Nanobody mutations against a MarR family regulator

The site on this MarR family winged helix-turn-helix transcriptional regulator from Latilactobacillus fragifolii posed a mixed chemical problem: a binder had to cover aromatic rings while accommodating the charged and hydroxyl-bearing side chains around them. All structures and binding effects here were computed rather than measured, and may be mistaken.

Target sequence: MEKIDVELLIDWYVEVQNIVGTLDQIAATYNLNFAAFRILDQIYQSNSLSPRDLSEIEKTSPPAVSRKLNLLQVKGYICKRRDDPHDQRLVKLEITTKGKEAYFAIKESLDAKSIEILSYIKKAEYRSIDRKSNI

Starting nanobody: QVQLQESGGGLVQAGGSLRLSCAASGSISGIDSIDWDRQAPGKQRELVATIFRSGKTYYADSVKGRFTISRDNAKNTVYLQMNSLKPEDTAVYYCNALEELPGNEYRKYWGQGTQVTVSS

Structure prediction before any mutation:
Amino acid sequence: MEKIDVELLIDWYVEVQNIVGTLDQIAATYNLNFAAFRILDQIYQSNSLSPRDLSEIEKTSPPAVSRKLNLLQVKGYICKRRDDPHDQRLVKLEITTKGKEAYFAIKESLDAKSIEILSYIKKAEYRSIDRKSNI
Amino acid sequence: QVQLQESGGGLVQAGGSLRLSCAASGSISGIDSIDWDRQAPGKQRELVATIFRSGKTYYADSVKGRFTISRDNAKNTVYLQMNSLKPEDTAVYYCNALEELPGNEYRKYWGQGTQVTVSS
């Protein structure tokens, strides 16, 4: 079993935190973190997602999904819609106009910082690969 | 009530152009945003382009620079001009409209779809 190089792992962790921090900072301009943005993206990209579908996609607990959905609803970024009057438990999530505006603004900001974000990703990959490449 | 009908699809050679139309049965001036989506066989539906009431537009990365969305409120019609078509653009194209109602309620309208086939 290969042993962990703790110094290399710590350096990799620092670069990952830089990436996460940048992503969260971009989402924060719309009072979101990147995890909530990720859920907004899933709702917009997918046709007629339910909260249960989202819990399965995110591989997380229903209460954790519910908290993120409540945040998005309070901000006015999503709404709930019932498509089938014969199945009152079937609820579909829909992105609102305000949600679309926030979504595209965040995407535009990610693109504007693409060089910075890719730089952190490359640094994190280099740290991992440097151990393998050993010269 | 607004009903949407897509038209303008068809078969075209790679590198060609098509113009899709999404005609509404009522006024679209009150519609907050209109999307074009597409779905290829065996794939999930994906967003292609959005136009807001303000006229501001957004495009999926895969079509940016090749496709142009526009609206003509006098004709109650939204268009998708598709240039430099690729076989990967082959799909059923749908328009949909989002209307914000009083009390933070929303109504969404879908068209029936129009087939676009791009041959290599």
């Amino acid at each position: 079993m290969e042993k962990i190089d703790v110094e290399l792992l710590i350096d990799w962790y620092v670069e990952v935190q830089n990436i996460v921090g940048t992503l969260d900072q971009i989402a924060a301009t719309y009072n979101l973190n990147f995890a909530a943005f990720r859920i907004l993206d899933q709702i917009y990209q997918s046709n007629s997602l339910s909260p249960r579908d989202l819990s399965e996609i995110e591989k997380t607990s229903p209460p954790a999904v519910s908290r993120k959905l409540n945040l998005l609803q309070v901000k006015g970024y999503i709404c709930k819609r019932r498509d089938d009057p014969h199945d009152q438990r079937l609820v579909k999530l829909e992105i609102t106009t305000k949600g679309k505006e926030a979504y595209f603004a965040i995407k535009e900001s990610l693109d504007a910082k693409s060089i910075e974000i890719l730089s952190y990703i490359k640094k994190a990959e280099y740290r991992s690969i440097d151990r393998k490449s050993n010269i | 009530q607004v009903q949407l009908q897509e038209s303008g699809g068809g078969l075209v050679q790679a590198g060609g152009s098509l113009r899709l139309s999404c005609a509404a049965s009522g006024s679209i001036s009150g519609i907050d945003s209109i999307d074009w989506d597409r779905q290829a066989p065996g794939k999930q539906r994906e967003l292609v382009a959005t136009i807001f009431r303000s006229g501001k537009t957004y495009y999926a990365d895969s079509v940016k620079g090749r496709f142009t969305i526009s609206r003509d409120n006098a004709k109650n019609t939204v268009y998708l001009q598709m240039n430099s078509l690729k076989p990967e653009d082959t799909a059923v194209y749908y328009c949909n409209a989002l209307e914000e109602l009083p009390g933070n309620e929303y109504r969404k309208y879908w068209g029936q779809g129009t087939q676009v086939t791009v041959s290599s």

Numbering ran sequentially along each chain, not by an antibody scheme. Each candidate was made from and compared with the template, the best design up to that point.

1. Thr50Ile + Tyr58Arg + Leu98Val + Tyr106His gave a predicted loss. Arg58 formed a salt bridge with target Glu108, and His106 hydrogen-bonded to target Glu94. However, Ile50 and Val98 only grazed the surface, and in the shifted pose target Tyr44 lost its hydrogen bonds to binder positions 50 and 35. The losses may have outweighed the gains, though no single mutation could be blamed.

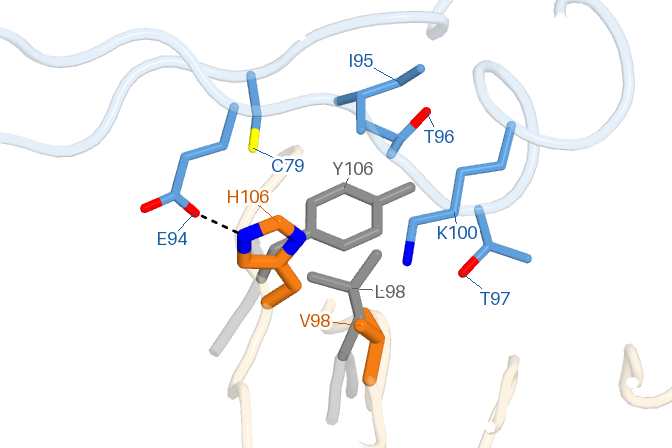
Tyr106His and Leu98Val near target Cys79, Glu94, Thr96 and Thr97, with old side chains gray, new ones orange and target residues blue. Each close-up shows one of several predicted models, with close polar atoms joined by dashes; the description keeps to bonds found in a majority of the models.

2. With Tyr58Asp in CDR2, the modelled interface deteriorated. Aspartate still lay against target Phe104, but the pose moved, separating binder Leu47 from that ring and breaking the hydrogen bond between binder Asp35 and target Tyr44. In this template, a small carboxylate apparently could not replace the aromatic packing.

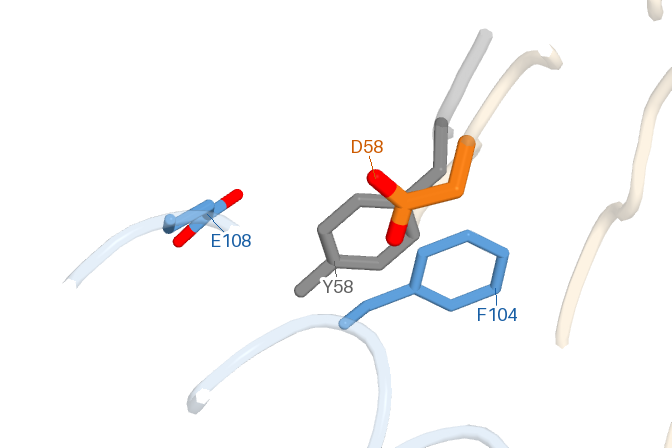
Tyr58Asp beside target Phe104 and Glu108.

3. Leu98Thr in CDR3 was less likely to bind, by the model. Leucine had rested on target Thr96, and a shorter, polar side chain may have covered it poorly. The candidate could not be placed reliably enough to check.

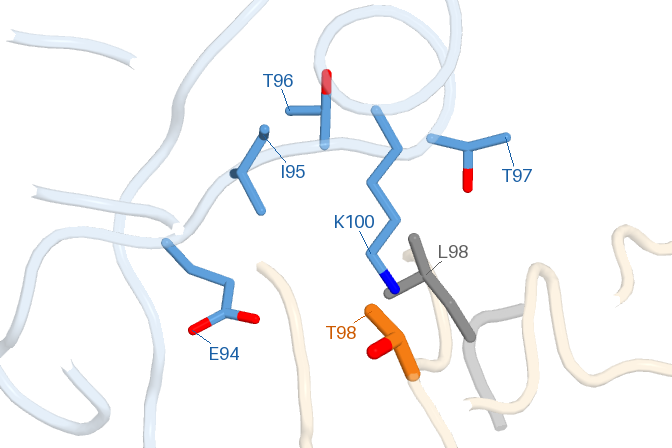
Leu98Thr near target Glu94, Thr96 and Thr97.

4. Thr50Asn + Leu98Lys + Tyr106Phe + Lys108Arg produced a large predicted loss. The original residues had spanned the site, from target Tyr44 and Phe104 to Cys79, Glu94 and Thr96. Putting a charge in place of Leu98 was one possible cost, but no dependable pose emerged and the effects could not be separated.

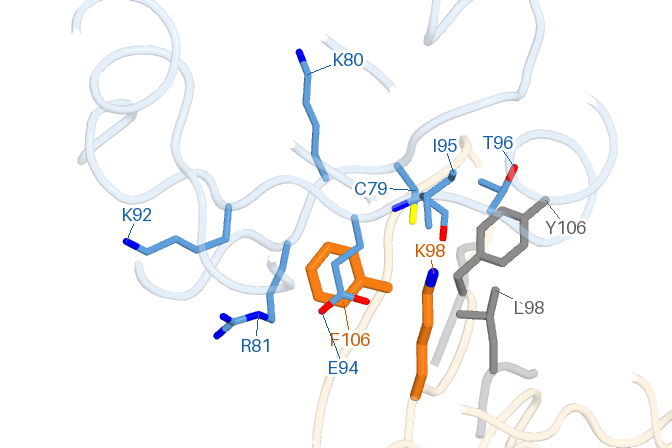
Tyr106Phe and Leu98Lys near target Cys79, Glu94 and Thr96.

5. Phe52Tyr in CDR2 made the modelled interface deteriorate sharply. Phenylalanine had nestled among target Thr97, Lys100, Glu101 and Phe104. The added hydroxyl may have lacked room or a partner there, although the new arrangement was too uncertain to tell.

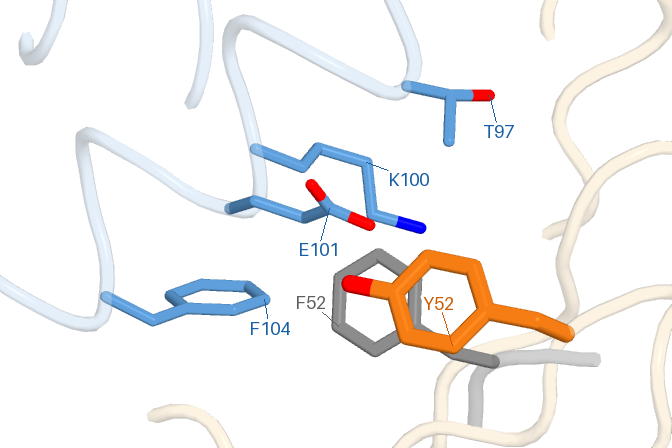
Phe52Tyr with target Thr97, Lys100, Glu101 and Phe104.

6. Tyr58Leu was much less likely to bind, by the model. Tyrosine had leaned on target Phe104, whereas the leucine candidate found no settled placement. Hydrophobicity alone seemed insufficient at this position.

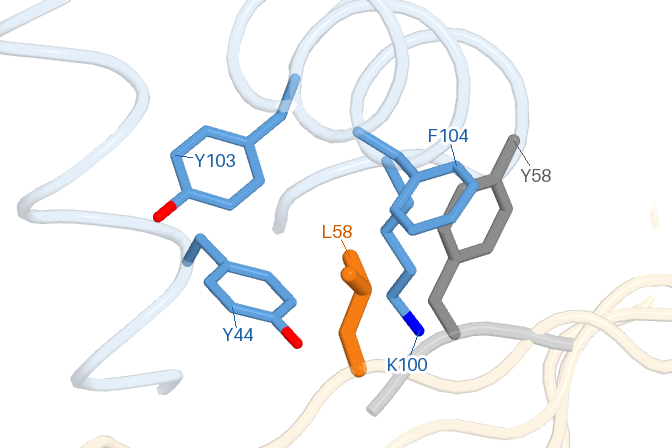
Tyr58Leu near target Tyr44, Tyr103 and Phe104.

7. Thr50Pro in CDR2 gave a predicted gain and became the template. Proline gave up threonine's hydrogen bond to target Tyr44 but stayed against Phe104. Its compact ring may have suited that aromatic surface or restrained the backbone; the contacts alone did not explain the gain.

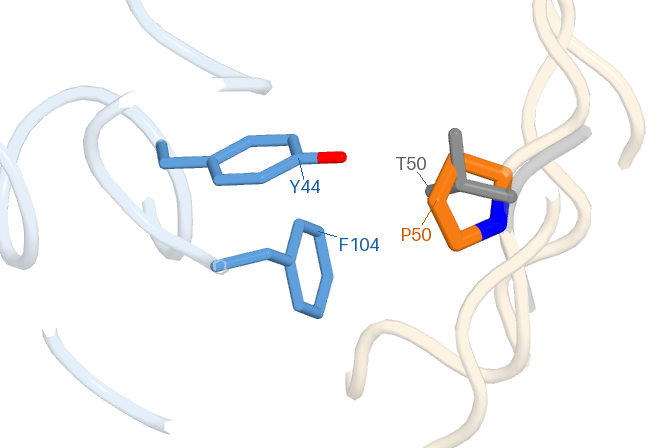
Thr50Pro beside target Tyr44 and Phe104.

8. Asp35His + Tyr58Arg + Tyr106Trp + Lys108Tyr brought a large predicted loss. In the template, binder Asp35 had paired with target Lys100, and binder Lys108 with target Glu94. Removing those binder charges while adding bulk was a plausible cause, but there was no trustworthy pose to examine.

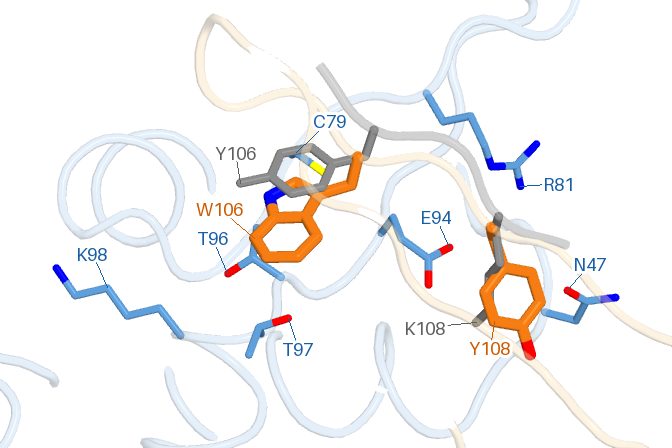
Tyr106Trp and Lys108Tyr, laid onto the template's pose, near target Cys79, Arg81, Glu94 and Thr96.

9. After Glu100Asn in CDR3, the modelled interface deteriorated. The binder's glutamate had hydrogen-bonded to target Thr97, while asparagine made no lasting contact. The shorter, neutral side chain probably fell short of that partner, and a new salt bridge from binder Asp61 to target Lys107 did not compensate.

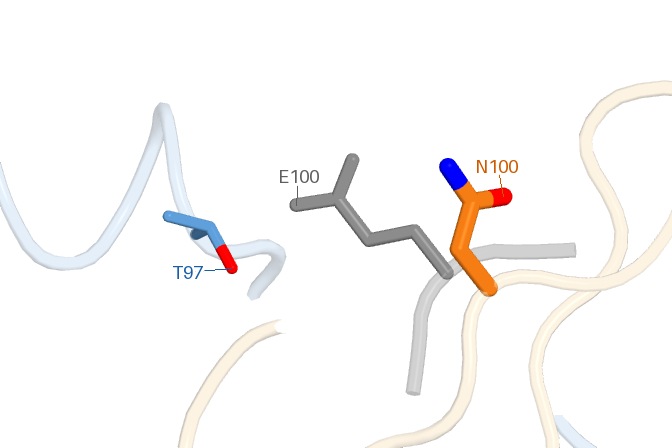
Glu100Asn beside target Thr97.

10. Ser33Tyr in CDR1 left the nanobody far less likely to bind, by the model. Serine had hydrogen-bonded to target Lys100. Tyrosine carries its hydroxyl at the end of a bulky ring, so crowding was a reasonable guess, though the binding geometry remained unresolved.

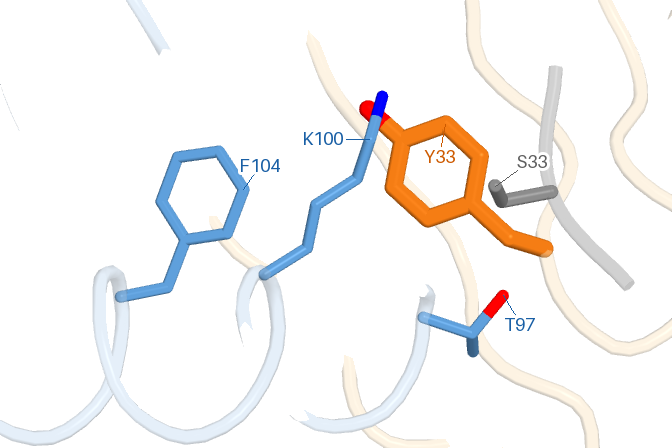
Ser33Tyr near target Thr97, Lys100 and Phe104.

11. Lys108Ile in CDR3 caused a large predicted loss. Lysine had both lain along target Glu94 and formed a salt bridge with it. No reliable pose was found for isoleucine, but the result suggested that this position needed reach, positive charge or both.

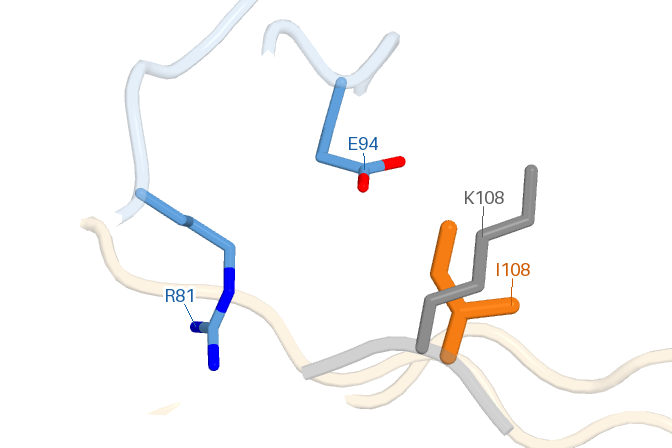
Lys108Ile with target Arg81 and Glu94.

12. With Phe52Gln, the modelled interface deteriorated. Glutamine kept contact with target Thr97 but not Lys100 or Glu101, and binder Asp35 lost its hydrogen bond to target Tyr44. A polar amide was probably a poorer cover for the hydrocarbon stems of those charged helix residues.

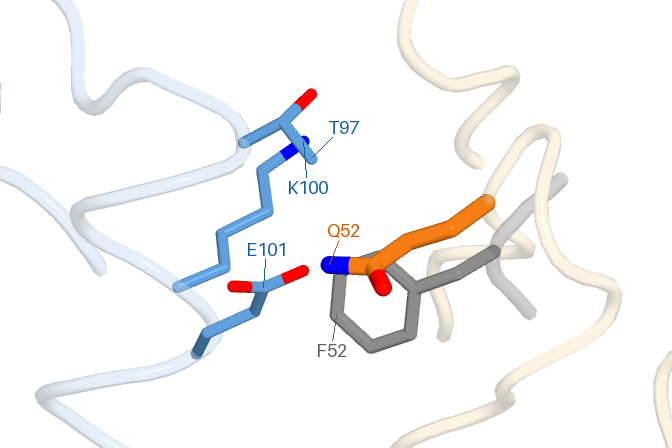
Phe52Gln near target Thr97, Lys100 and Glu101.

13. Arg107Pro in CDR3 was more likely to bind, by the model, and was carried forward. Neither residue touched the target consistently. Neighbouring Lys108 gained contact with target Arg81, and binder Asp61 no longer sat near the like-charged target Asp111, although binder Leu47 and Leu98 lost some packing. The benefit appeared indirect, perhaps through loop shape.

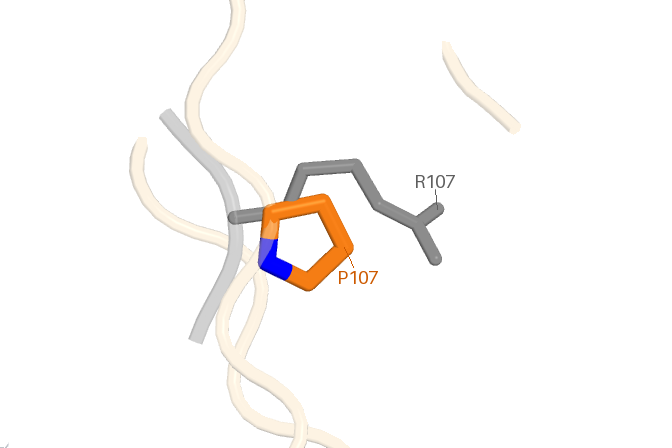
Arg107Pro, with no target residue close enough to be drawn.

14. Asp32Asn + Ser33Leu + Phe52Lys + Glu100Asp made the modelled interface deteriorate severely. Each replaced residue had touched target Thr97 or Lys100. Losing serine's hydroxyl and introducing a positive charge near that lysine could both have hurt, but the candidate's placement was uncertain and neither effect was isolated.

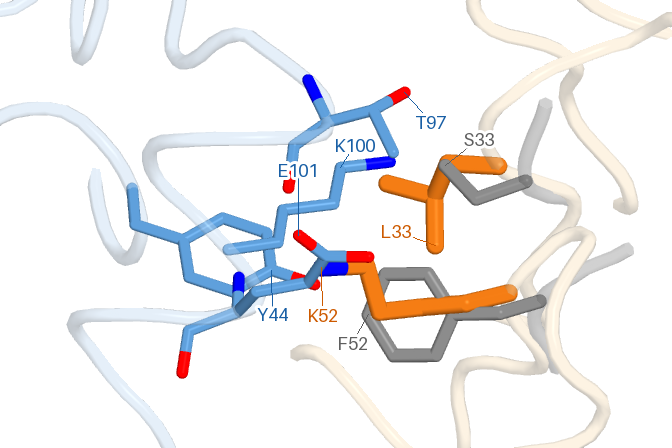
Phe52Lys and Ser33Leu, laid onto the template's pose, near target Thr97, Lys100 and Glu101.

15. Phe52Leu + Thr57Ala + Tyr58Asp + Tyr59Phe, all in CDR2, yielded a predicted gain and became the template. Where Tyr58 had touched target Phe104 and Glu108, Asp58 sat against Tyr44 and Phe104, hydrogen-bonded to Tyr44 and formed a salt bridge with Lys107. Binder Asp35 released target Tyr44. Leu52 kept target Lys100 and exchanged Thr97 and Glu101 for Phe104, which Ala57 merely brushed; Phe59 made no steady contact. Since Tyr58Asp alone had been a loss in candidate 2, its value probably depended on the accompanying mutations or the inherited prolines.

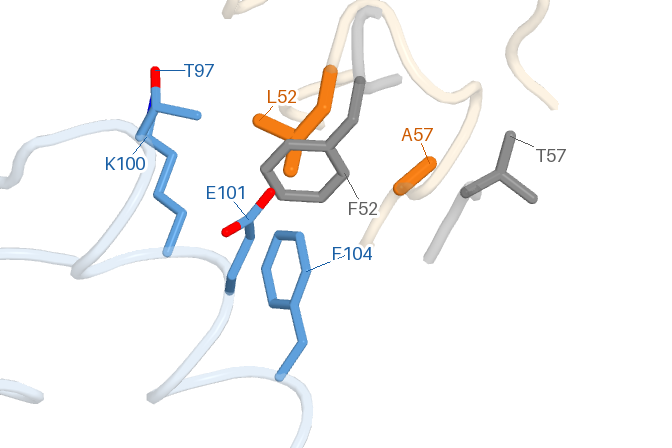
Phe52Leu and Thr57Ala near target Thr97, Lys100, Glu101 and Phe104.

16. Asp58Ser was less likely to bind, by the model. Serine stayed against target Phe104 but lost Tyr44, and the salt bridge to target Lys107 became an ordinary hydrogen bond. Both the reach and the charge of the carboxylate therefore seemed to matter.

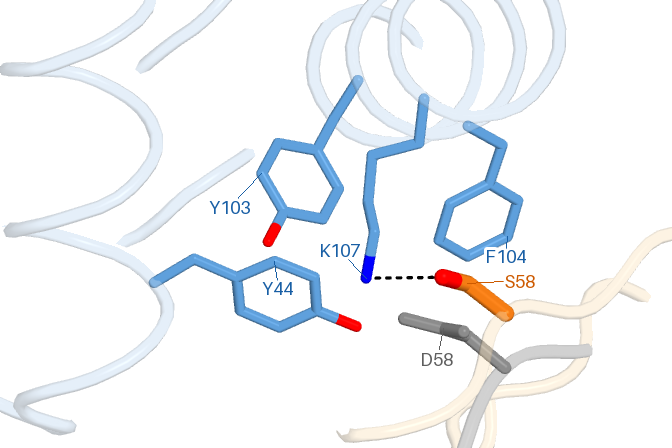
Asp58Ser with target Tyr44, Phe104 and Lys107.

17. Asp58Met resulted in a predicted loss. Methionine spread across target Tyr103, Phe104 and Lys107 but formed neither of aspartate's polar links. Binder Asp35 regained target Tyr44, and a like-charge approach between binder Lys64 and target Lys107 disappeared, yet these changes apparently did not make up for the carboxylate.

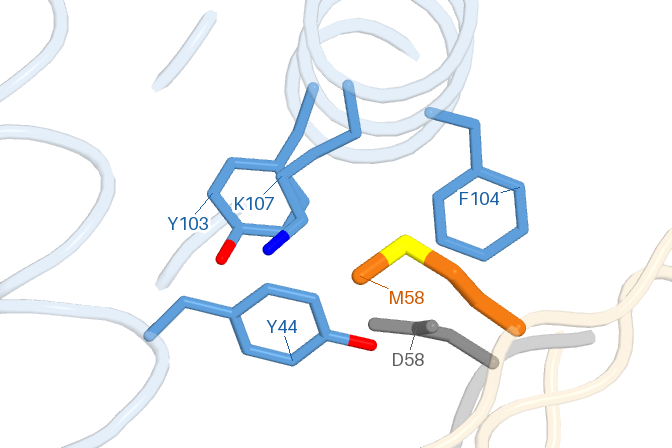
Asp58Met with target Tyr44, Tyr103, Phe104 and Lys107.

Candidate 15 was the best overall and a large predicted gain over the start. It carried Thr50Pro + Phe52Leu + Thr57Ala + Tyr58Asp + Tyr59Phe + Arg107Pro, and its interface was modelled with confidence.

Final nanobody: QVQLQESGGGLVQAGGSLRLSCAASGSISGIDSIDWDRQAPGKQRELVAPILRSGKADFADSVKGRFTISRDNAKNTVYLQMNSLKPEDTAVYYCNALEELPGNEYPKYWGQGTQVTVSS

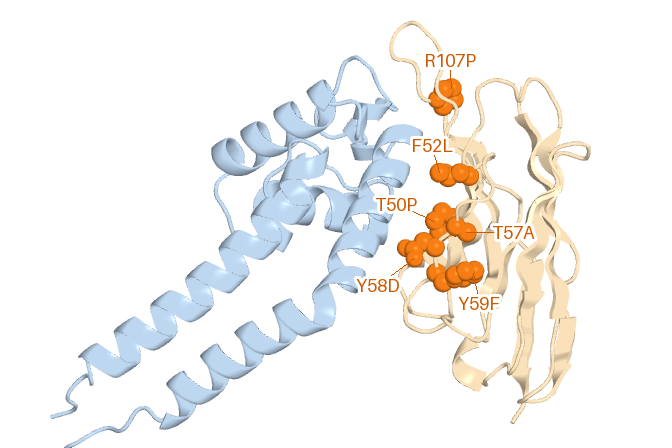
The final complex, with the target pale blue, the binder pale orange and side chains that differ from the start as orange spheres.

The predictions favored compact nonpolar packing bordered by matched polar groups. Binder Leu47, Pro50 and Leu52 together covered target Tyr44, Phe104 and Lys100. In that setting, position 58 did best as aspartate, linking target Tyr44 and Lys107. Target Lys100 was served by a small hydroxyl at binder position 33 and an acid at 35, though the latter was never tested alone. In CDR3, the predictions favored glutamate at 100 to reach target Thr97, lysine at 108 to pair with target Glu94, and proline at 107 as indirect support. They argued against bulk at 33, polar groups at 52, threonine for leucine at 98, purely hydrophobic side chains at 58, and shorter, neutral replacements at 100 and 108.